# Nanobody design against a Chloroflexota PAS domain S-box protein

The target was a PAS domain S-box protein from Chloroflexota, and the sequence used may represent just one of its domains. The site spanned short helices, adjoining loops and part of a strand, mixing acidic side chains with leucines and a few basic residues.

Target sequence: MNLHGKGQATEKSPYDASNELYQALFEQAADGIFIADAQGKYVEVNRCGCEMLGYTREEILALSMADLIPDEDVPLELDTLRASGTLLKERRLRCKDGRLLPVEISARVATASIRVTRIATCD

The starting binder was a 118-residue nanobody (VHH): QVQLQESGGGLVQAGGSLRLSCAASGSISDFSRMGWYRQAPGKEREFVAAILRFGVLEYADSVKGRFTISRDNAKNTVYLQMNSLKPEDTAVYYCAVRELGSQRYSYWGQGTQVTVSS

Predicted complex (target, then binder):
């Protein structure tokens, strides 16, 4: 019996079930999660990431990490991040409505991915 | 390649207004920011205002509420309306374009002088 009342009789493969769990955990995380390639272009973002900045997913995926940093602020420290593998920094991100949102960025280089971590919960 | 030409600078009394224009040659469809920097004698070049991708506006704190940036897509032109000018606004104003994903502005105009007398 599906707890969500779907009444599905179809058995899902273990691979499909694991992928669905990953997507739910990623999308429903309380922190904004942003994944970028080695050049800093966004390749994934979760729901909280979009909502905190006021962008759609498609809009975020058309941007790079540098595009969200105010021109007045210190530029991205990608060289430092690549050298140490991690970066923890307080920044301000430009929201679509023009607000500056204070954030704490916890970035980690894994497979050319950088994760920006929490500032506020989404709902 | 993009070339930028500023106009509209000049001499104005404090409290006055000026409107700067920046005409871009060619198409700038993949910009991250189009905007203005200024440099006063003996100082570093500083950010003034920008139009970001998707129409987001960004202003330096020193000009917020006094300056308004806008763009005419049909004319491929960016404007800076400068109101309530102060002597501290005296500088050469440069138009600049930063391409998407870049951390640096790749295209700069030659600059236009703005002088605000007290």

All structures and binding outcomes here were computed, and none came from an assay. Residues are numbered sequentially along each chain, not by an antibody scheme. In each round, a script made replacements in the template, meaning the best design so far.

## 1. F54K + L57I

In the binder's CDR2, Phe54 rested against target Glu59, Ala62 and Leu63, while Leu57 only grazed target Arg94 and Gly98. The pair was predicted to weaken binding greatly, leaving no reliable model of the complex. Losing the aromatic ring was a plausible cause, although the replacements were not separated.

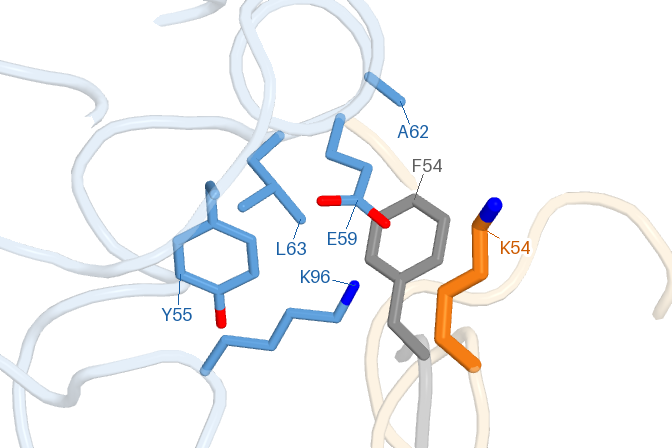
F54K near target Glu59, Ala62 and Leu63, with the old side chain gray, the new one orange and target residues blue. Here and below, any dashes link polar atoms that lie close in one sampled model; the text counts only contacts that most of the models share.

## 2. S32K + L52Q + L57H

Ser32 in CDR1 hydrogen-bonded to target Asp67. In CDR2, Leu52 lightly touched target Asp67 and Arg94, and Leu57 brushed Arg94 and Gly98. Predicted binding weakened sharply, and the binder could not be placed with confidence. Lysine may have been too long for the serine's position, or the polar replacements may have disturbed CDR2.

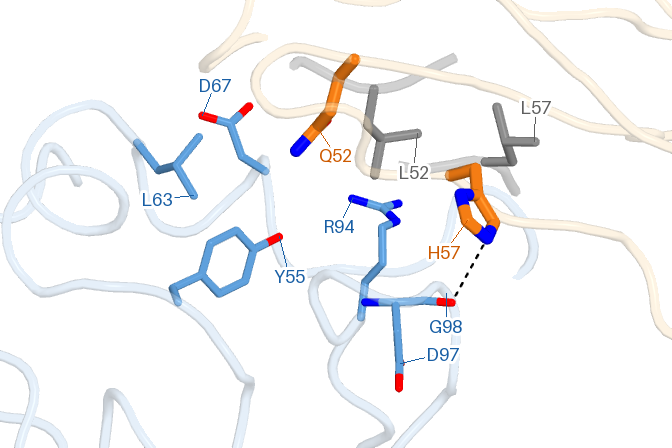
L52Q and L57H beside target Asp67, Arg94 and Gly98.

## 3. F54L

This round changed only Phe54, the CDR2 ring lying on target Glu59, Ala62 and Leu63. Leucine was predicted to weaken binding severely, and no dependable pose emerged. Since leucine is also nonpolar, the patch probably required the ring's size or flat shape as well as its hydrophobicity.

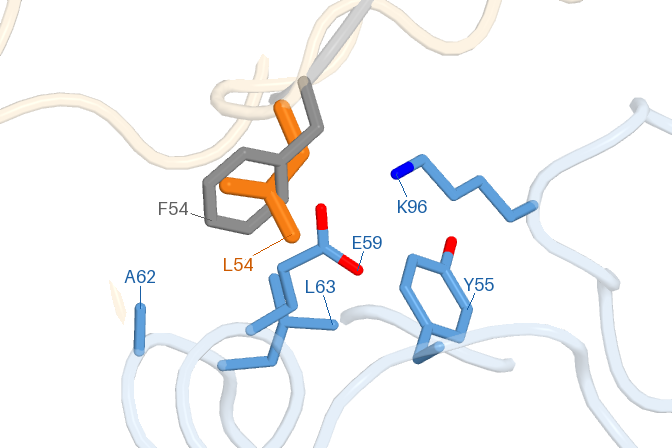
F54L against target Glu59, Ala62 and Leu63.

## 4. R33I + L52P + L57V

Arg33 in CDR1 lay against target Asp71, formed a salt bridge with it, and hydrogen-bonded to the backbone of target Asp67 and Ile69. Binder Leu52 and Leu57 had only marginal contacts near target Arg94. Together the replacements were predicted to weaken binding heavily, with no credible docking. Isoleucine could supply none of arginine's polar bonds, but proline might also have distorted CDR2.

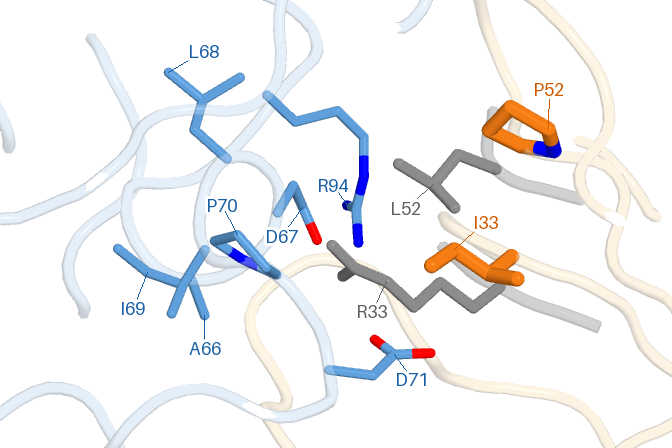
R33I and L52P with target Asp67, Ile69, Asp71 and Arg94.

## 5. F54K + G101T

The replacement of Phe54, which covered target Ala62 and Leu63, was paired with one at Gly101, a CDR3 residue skimming target Ser64 and Asp67. Much weaker binding was predicted, and the binder's position was unresolved. Any attraction between lysine and target Glu59 was apparently insufficient, though the threonine's share of the loss remained unknown.

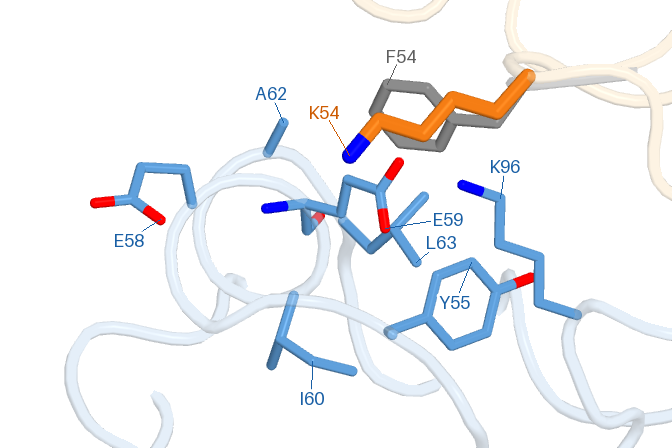
F54K laid onto the template's pose, near target Glu59, Ala62 and Leu63.

## 6. F54V

Valine took the place of Phe54 over target Glu59, Ala62 and Leu63. The prediction was a steep weakening of binding, without a trustworthy complex. A short, branched side chain probably covered too little of this surface, in keeping with the leucine result.

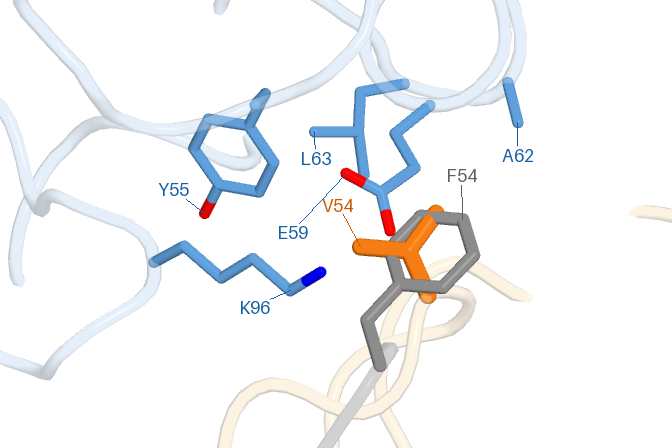
F54V facing target Glu59, Ala62 and Leu63.

## 7. R33F

Here Arg33 alone was replaced, at its contact with target Asp71 and the backbone of Asp67 and Ile69. Phenylalanine was predicted to weaken binding drastically, and no convincing pose was found. The ring offered bulk but neither charge nor hydrogen-bond donors, which suggested that this oxygen-rich spot needed arginine's guanidinium group.

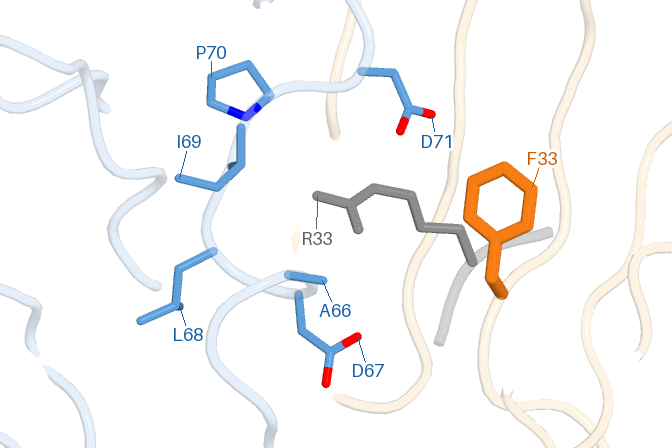
R33F laid onto the template's pose, beside target Asp67, Ile69 and Asp71.

## 8. S32N + L52F + Y105H

Binder Ser32 hydrogen-bonded to target Asp67, and Leu52 sat at the fringe of target Asp67 and Arg94. Tyr105 in CDR3 both leaned on target Asp71 and hydrogen-bonded to it. The combination greatly weakened predicted binding and left the pose uncertain. With every CDR altered, no single replacement could be blamed.

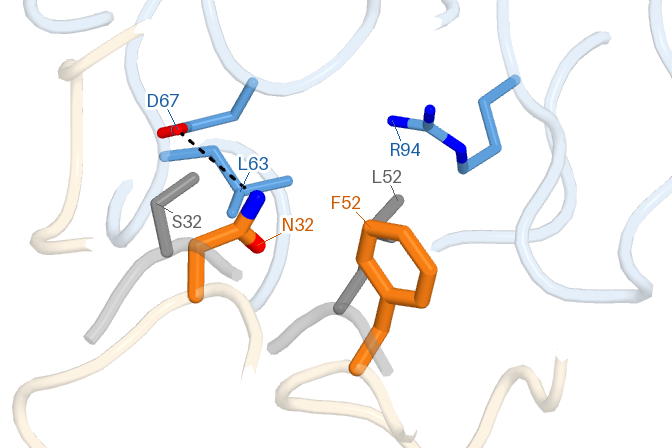
S32N and L52F near target Leu63, Asp67 and Arg94.

## 9. V56Y + L100E

Val56 in CDR2 nestled against target Arg94 and Lys96, and Leu100 in CDR3 met target Leu63. Binding was predicted to weaken by a wide margin, with no reliable placement. Tyrosine may have crowded the basic side chains, or glutamate may have been unwelcome beside a leucine on a largely acidic surface.

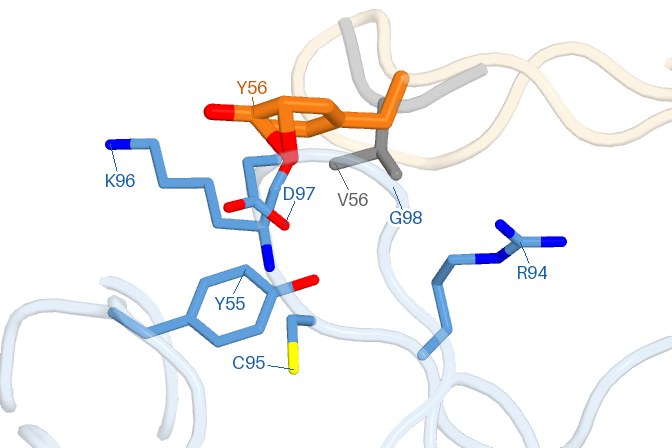
V56Y next to target Tyr55, Arg94 and Lys96.

## 10. F54R

Arginine replaced Phe54 on the patch formed by target Glu59, Ala62 and Leu63. This was predicted to weaken binding substantially, and the complex could not be modelled with confidence. Arginine could in principle pair with Glu59, but like the other replacements tried here it lacked a broad nonpolar ring, the likely requirement.

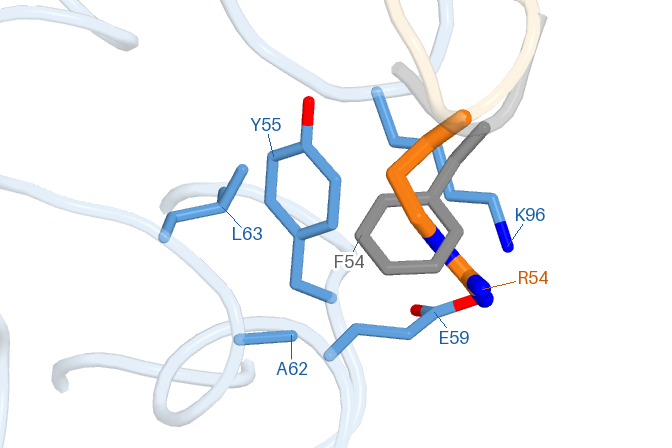
F54R laid onto the template's pose, with target Glu59, Ala62 and Leu63.

## 11. L52F + S102L

Both original residues made only glancing contacts, Leu52 in CDR2 with target Asp67 and Arg94, and Ser102 in CDR3 with target Ala66. Enlarging them was predicted to weaken binding a great deal, and no settled pose resulted. Such faint contacts did not explain the loss, though there may have been little room for extra bulk.

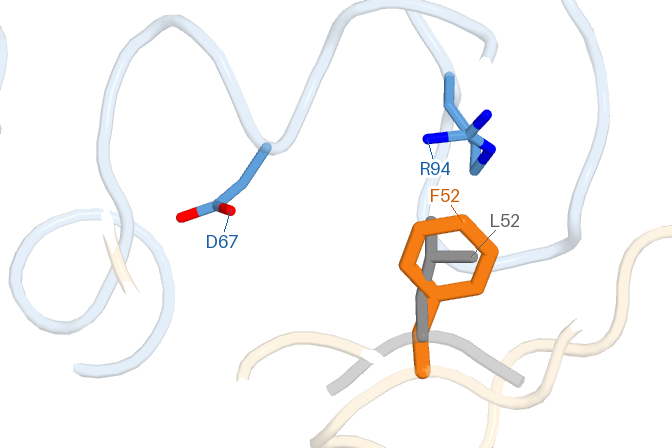
L52F between target Asp67 and Arg94.

## 12. R53K + Q103E

Arg53 in CDR2 lay along target Leu63. Gln103 in CDR3 touched target Leu76 and hydrogen-bonded to its backbone. The pair was predicted to strengthen binding and became the template.

Binder Lys53 and Glu103 kept the packing against those leucines. However, the hydrogen bond to the Leu76 backbone disappeared, as did one from binder Glu58 to the backbone of target Asp71. The contacts therefore did not explain the gain, and neither replacement could be credited alone.

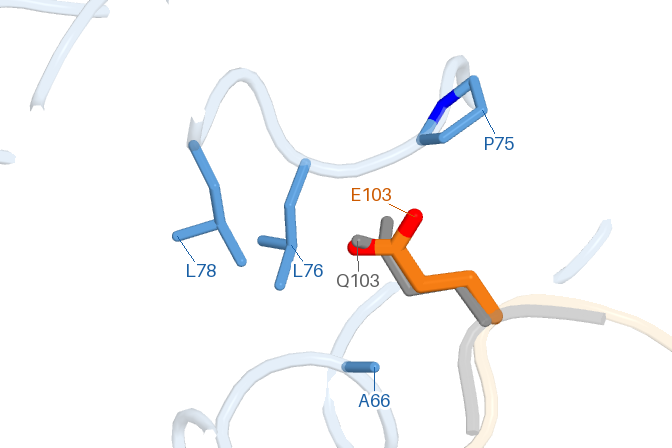
Q103E beside target Pro75, Leu76 and Leu78.

## 13. M34V + L100P + S106N

Met34 in CDR1 and Ser106 in CDR3 had no persistent target contact, and Leu100 now only brushed target Ala62, Leu63 and Asp67. Stronger binding was predicted, so all three replacements were carried forward.

None of the new residues touched the target consistently, but contacts shifted elsewhere. Binder Arg33 gained a hydrogen bond to the backbone of target Ala66, while binder Arg98 lost its own. Binder Glu58 gained packing on target Pro70 and recovered its bond to the Asp71 backbone. Binder Ser32 and the Gly101 backbone lost their bonds to target Asp67. The benefit was probably indirect, perhaps through proline restricting CDR3, but it belonged to the set as a whole.

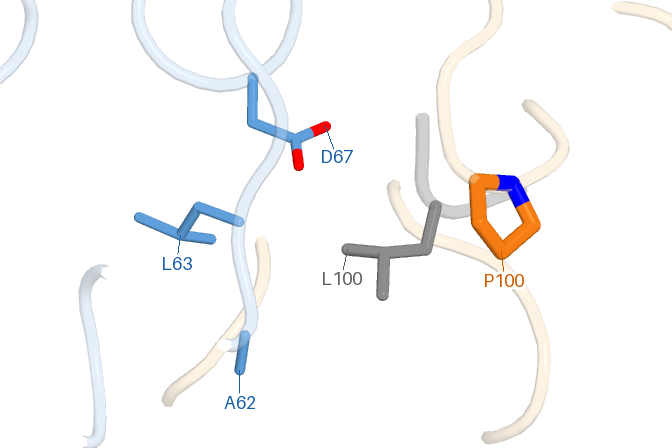
L100P near target Ala62, Leu63 and Asp67.

## 14. Y105H

This round isolated Tyr105, whose ring and hydroxyl engaged target Asp71. Histidine was predicted to weaken binding sharply.

His105 hardly reached Asp71, and binder Arg33 lost its hydrogen bonds to the backbone of target Ala66, Asp67 and Ile69. New contacts from binder Tyr37 to target Asp71 and from binder Val56 to target Tyr55 did not compensate. Tyrosine's reach probably helped hold the interface in the arrangement that Arg33 needed.

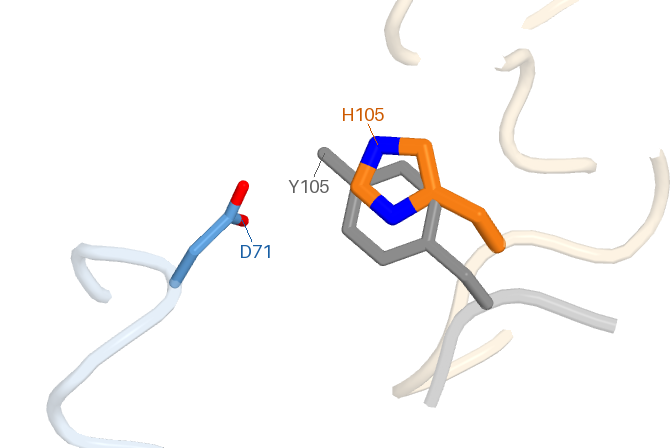
Y105H beside target Asp71.

## 15. Y105R

Arginine was next placed at Tyr105, the hydrogen-bond partner of target Asp71. Predicted binding again weakened greatly.

Despite its complementary charge, Arg105 made no lasting target contact. Binder Arg33 lost the same backbone bonds, the Tyr37 and Val56 contacts reappeared, and binder Glu58 came close to the like charge of target Glu72. Both results at this position suggested that a rigid ring with a well-placed hydroxyl mattered more than charge.

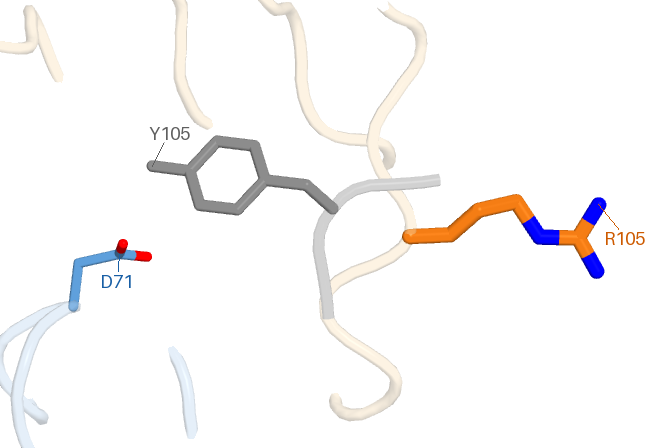
Y105R near target Asp71.

## 16. A50S

Ala50 in CDR2 made only slight contact with target Asp71. Serine was predicted to strengthen binding and was kept in the template.

Ser50 hydrogen-bonded to Asp71, and binder Glu103 gained hydrogen bonds to the backbone of target Glu77 and Leu78. The hydroxyl probably helped by giving the enclosed aspartate another partner while adding very little bulk.

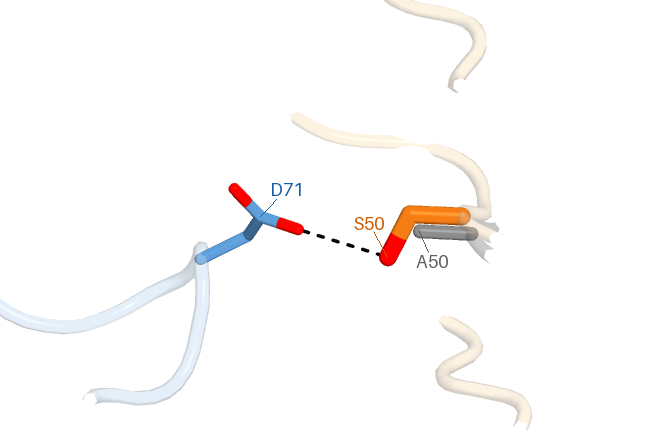
A50S next to target Asp71.

## 17. E58N

Glu58 in CDR2 rested on target Pro70 and Arg94, formed a salt bridge with Arg94, and hydrogen-bonded to the Asp71 backbone. It also sat near Asp71's negative charge. Asparagine was predicted to weaken binding severely, so the template stayed unchanged.

Asn58 hydrogen-bonded to target Asp71, Glu72 and Arg94 and still lay against Arg94, but the salt bridge and Pro70 packing were gone. Those apparently outweighed both the new hydrogen bonds and the relief of charge repulsion.

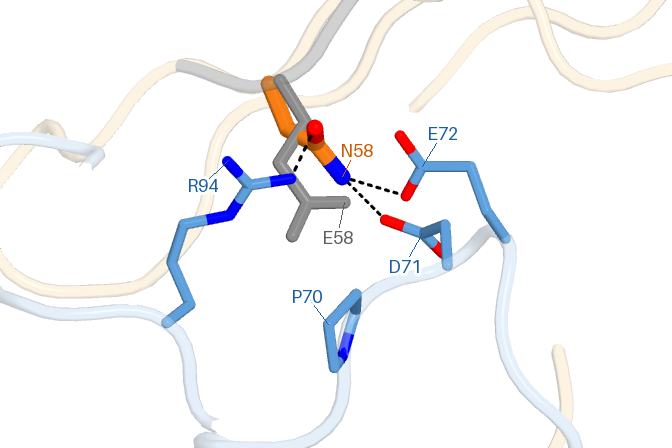
E58N among target Pro70, Asp71, Glu72 and Arg94.

## The best design and what the target favored

The best design came from round 16 and carried M34V + A50S + R53K + L100P + Q103E + S106N. It had a confidently modelled interface and was predicted to bind much more strongly than the starting nanobody.

Final sequence: QVQLQESGGGLVQAGGSLRLSCAASGSISDFSRVGWYRQAPGKEREFVASILKFGVLEYADSVKGRFTISRDNAKNTVYLQMNSLKPEDTAVYYCAVREPGSERYNYWGQGTQVTVSS

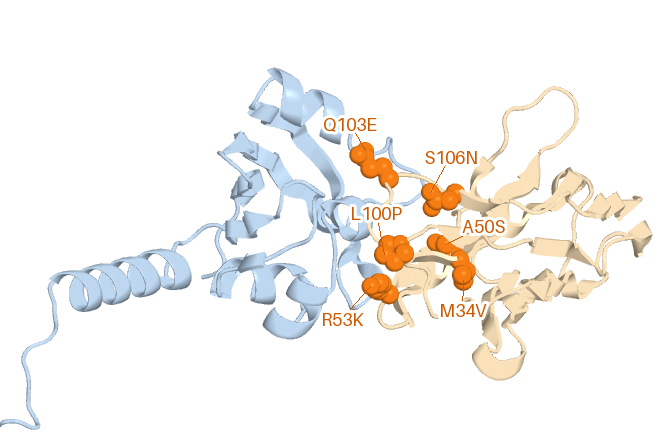
The final complex, with the target pale blue, the binder pale orange and side chains that differ from the start as orange spheres.

The predictions favored surrounding target Asp71 with precisely placed partners. Binder Arg33 and Arg98 supplied salt bridges, Ser50 and Tyr105 supplied hydroxyls, and framework Phe47 lay against Asp71 and Glu72. Arg33 also bonded to the backbone of target Ala66, Asp67 and Ile69.

Around this center, the models preferred phenylalanine at binder position 54, which finally covered target Tyr55, Glu59 and Leu63, and glutamate at 58, paired with target Arg94. Binder Leu52 and Val56 added nonpolar packing on Arg94, Lys53 lay on target Leu63, and Glu103 engaged target Leu76 to Leu78. These last positions were never varied singly, so their requirements were less certain.

The predictions argued against aliphatic or basic replacements for Phe54, a nonpolar residue for Arg33, histidine or arginine for Tyr105, and asparagine for Glu58. Other aromatics at position 54 went untested, and changes at 32, 52, 56 and 57 fared badly only in combinations. Overall, the models favored keeping the ring and the salt bridges intact and adding a small hydrogen-bond donor beside target Asp71.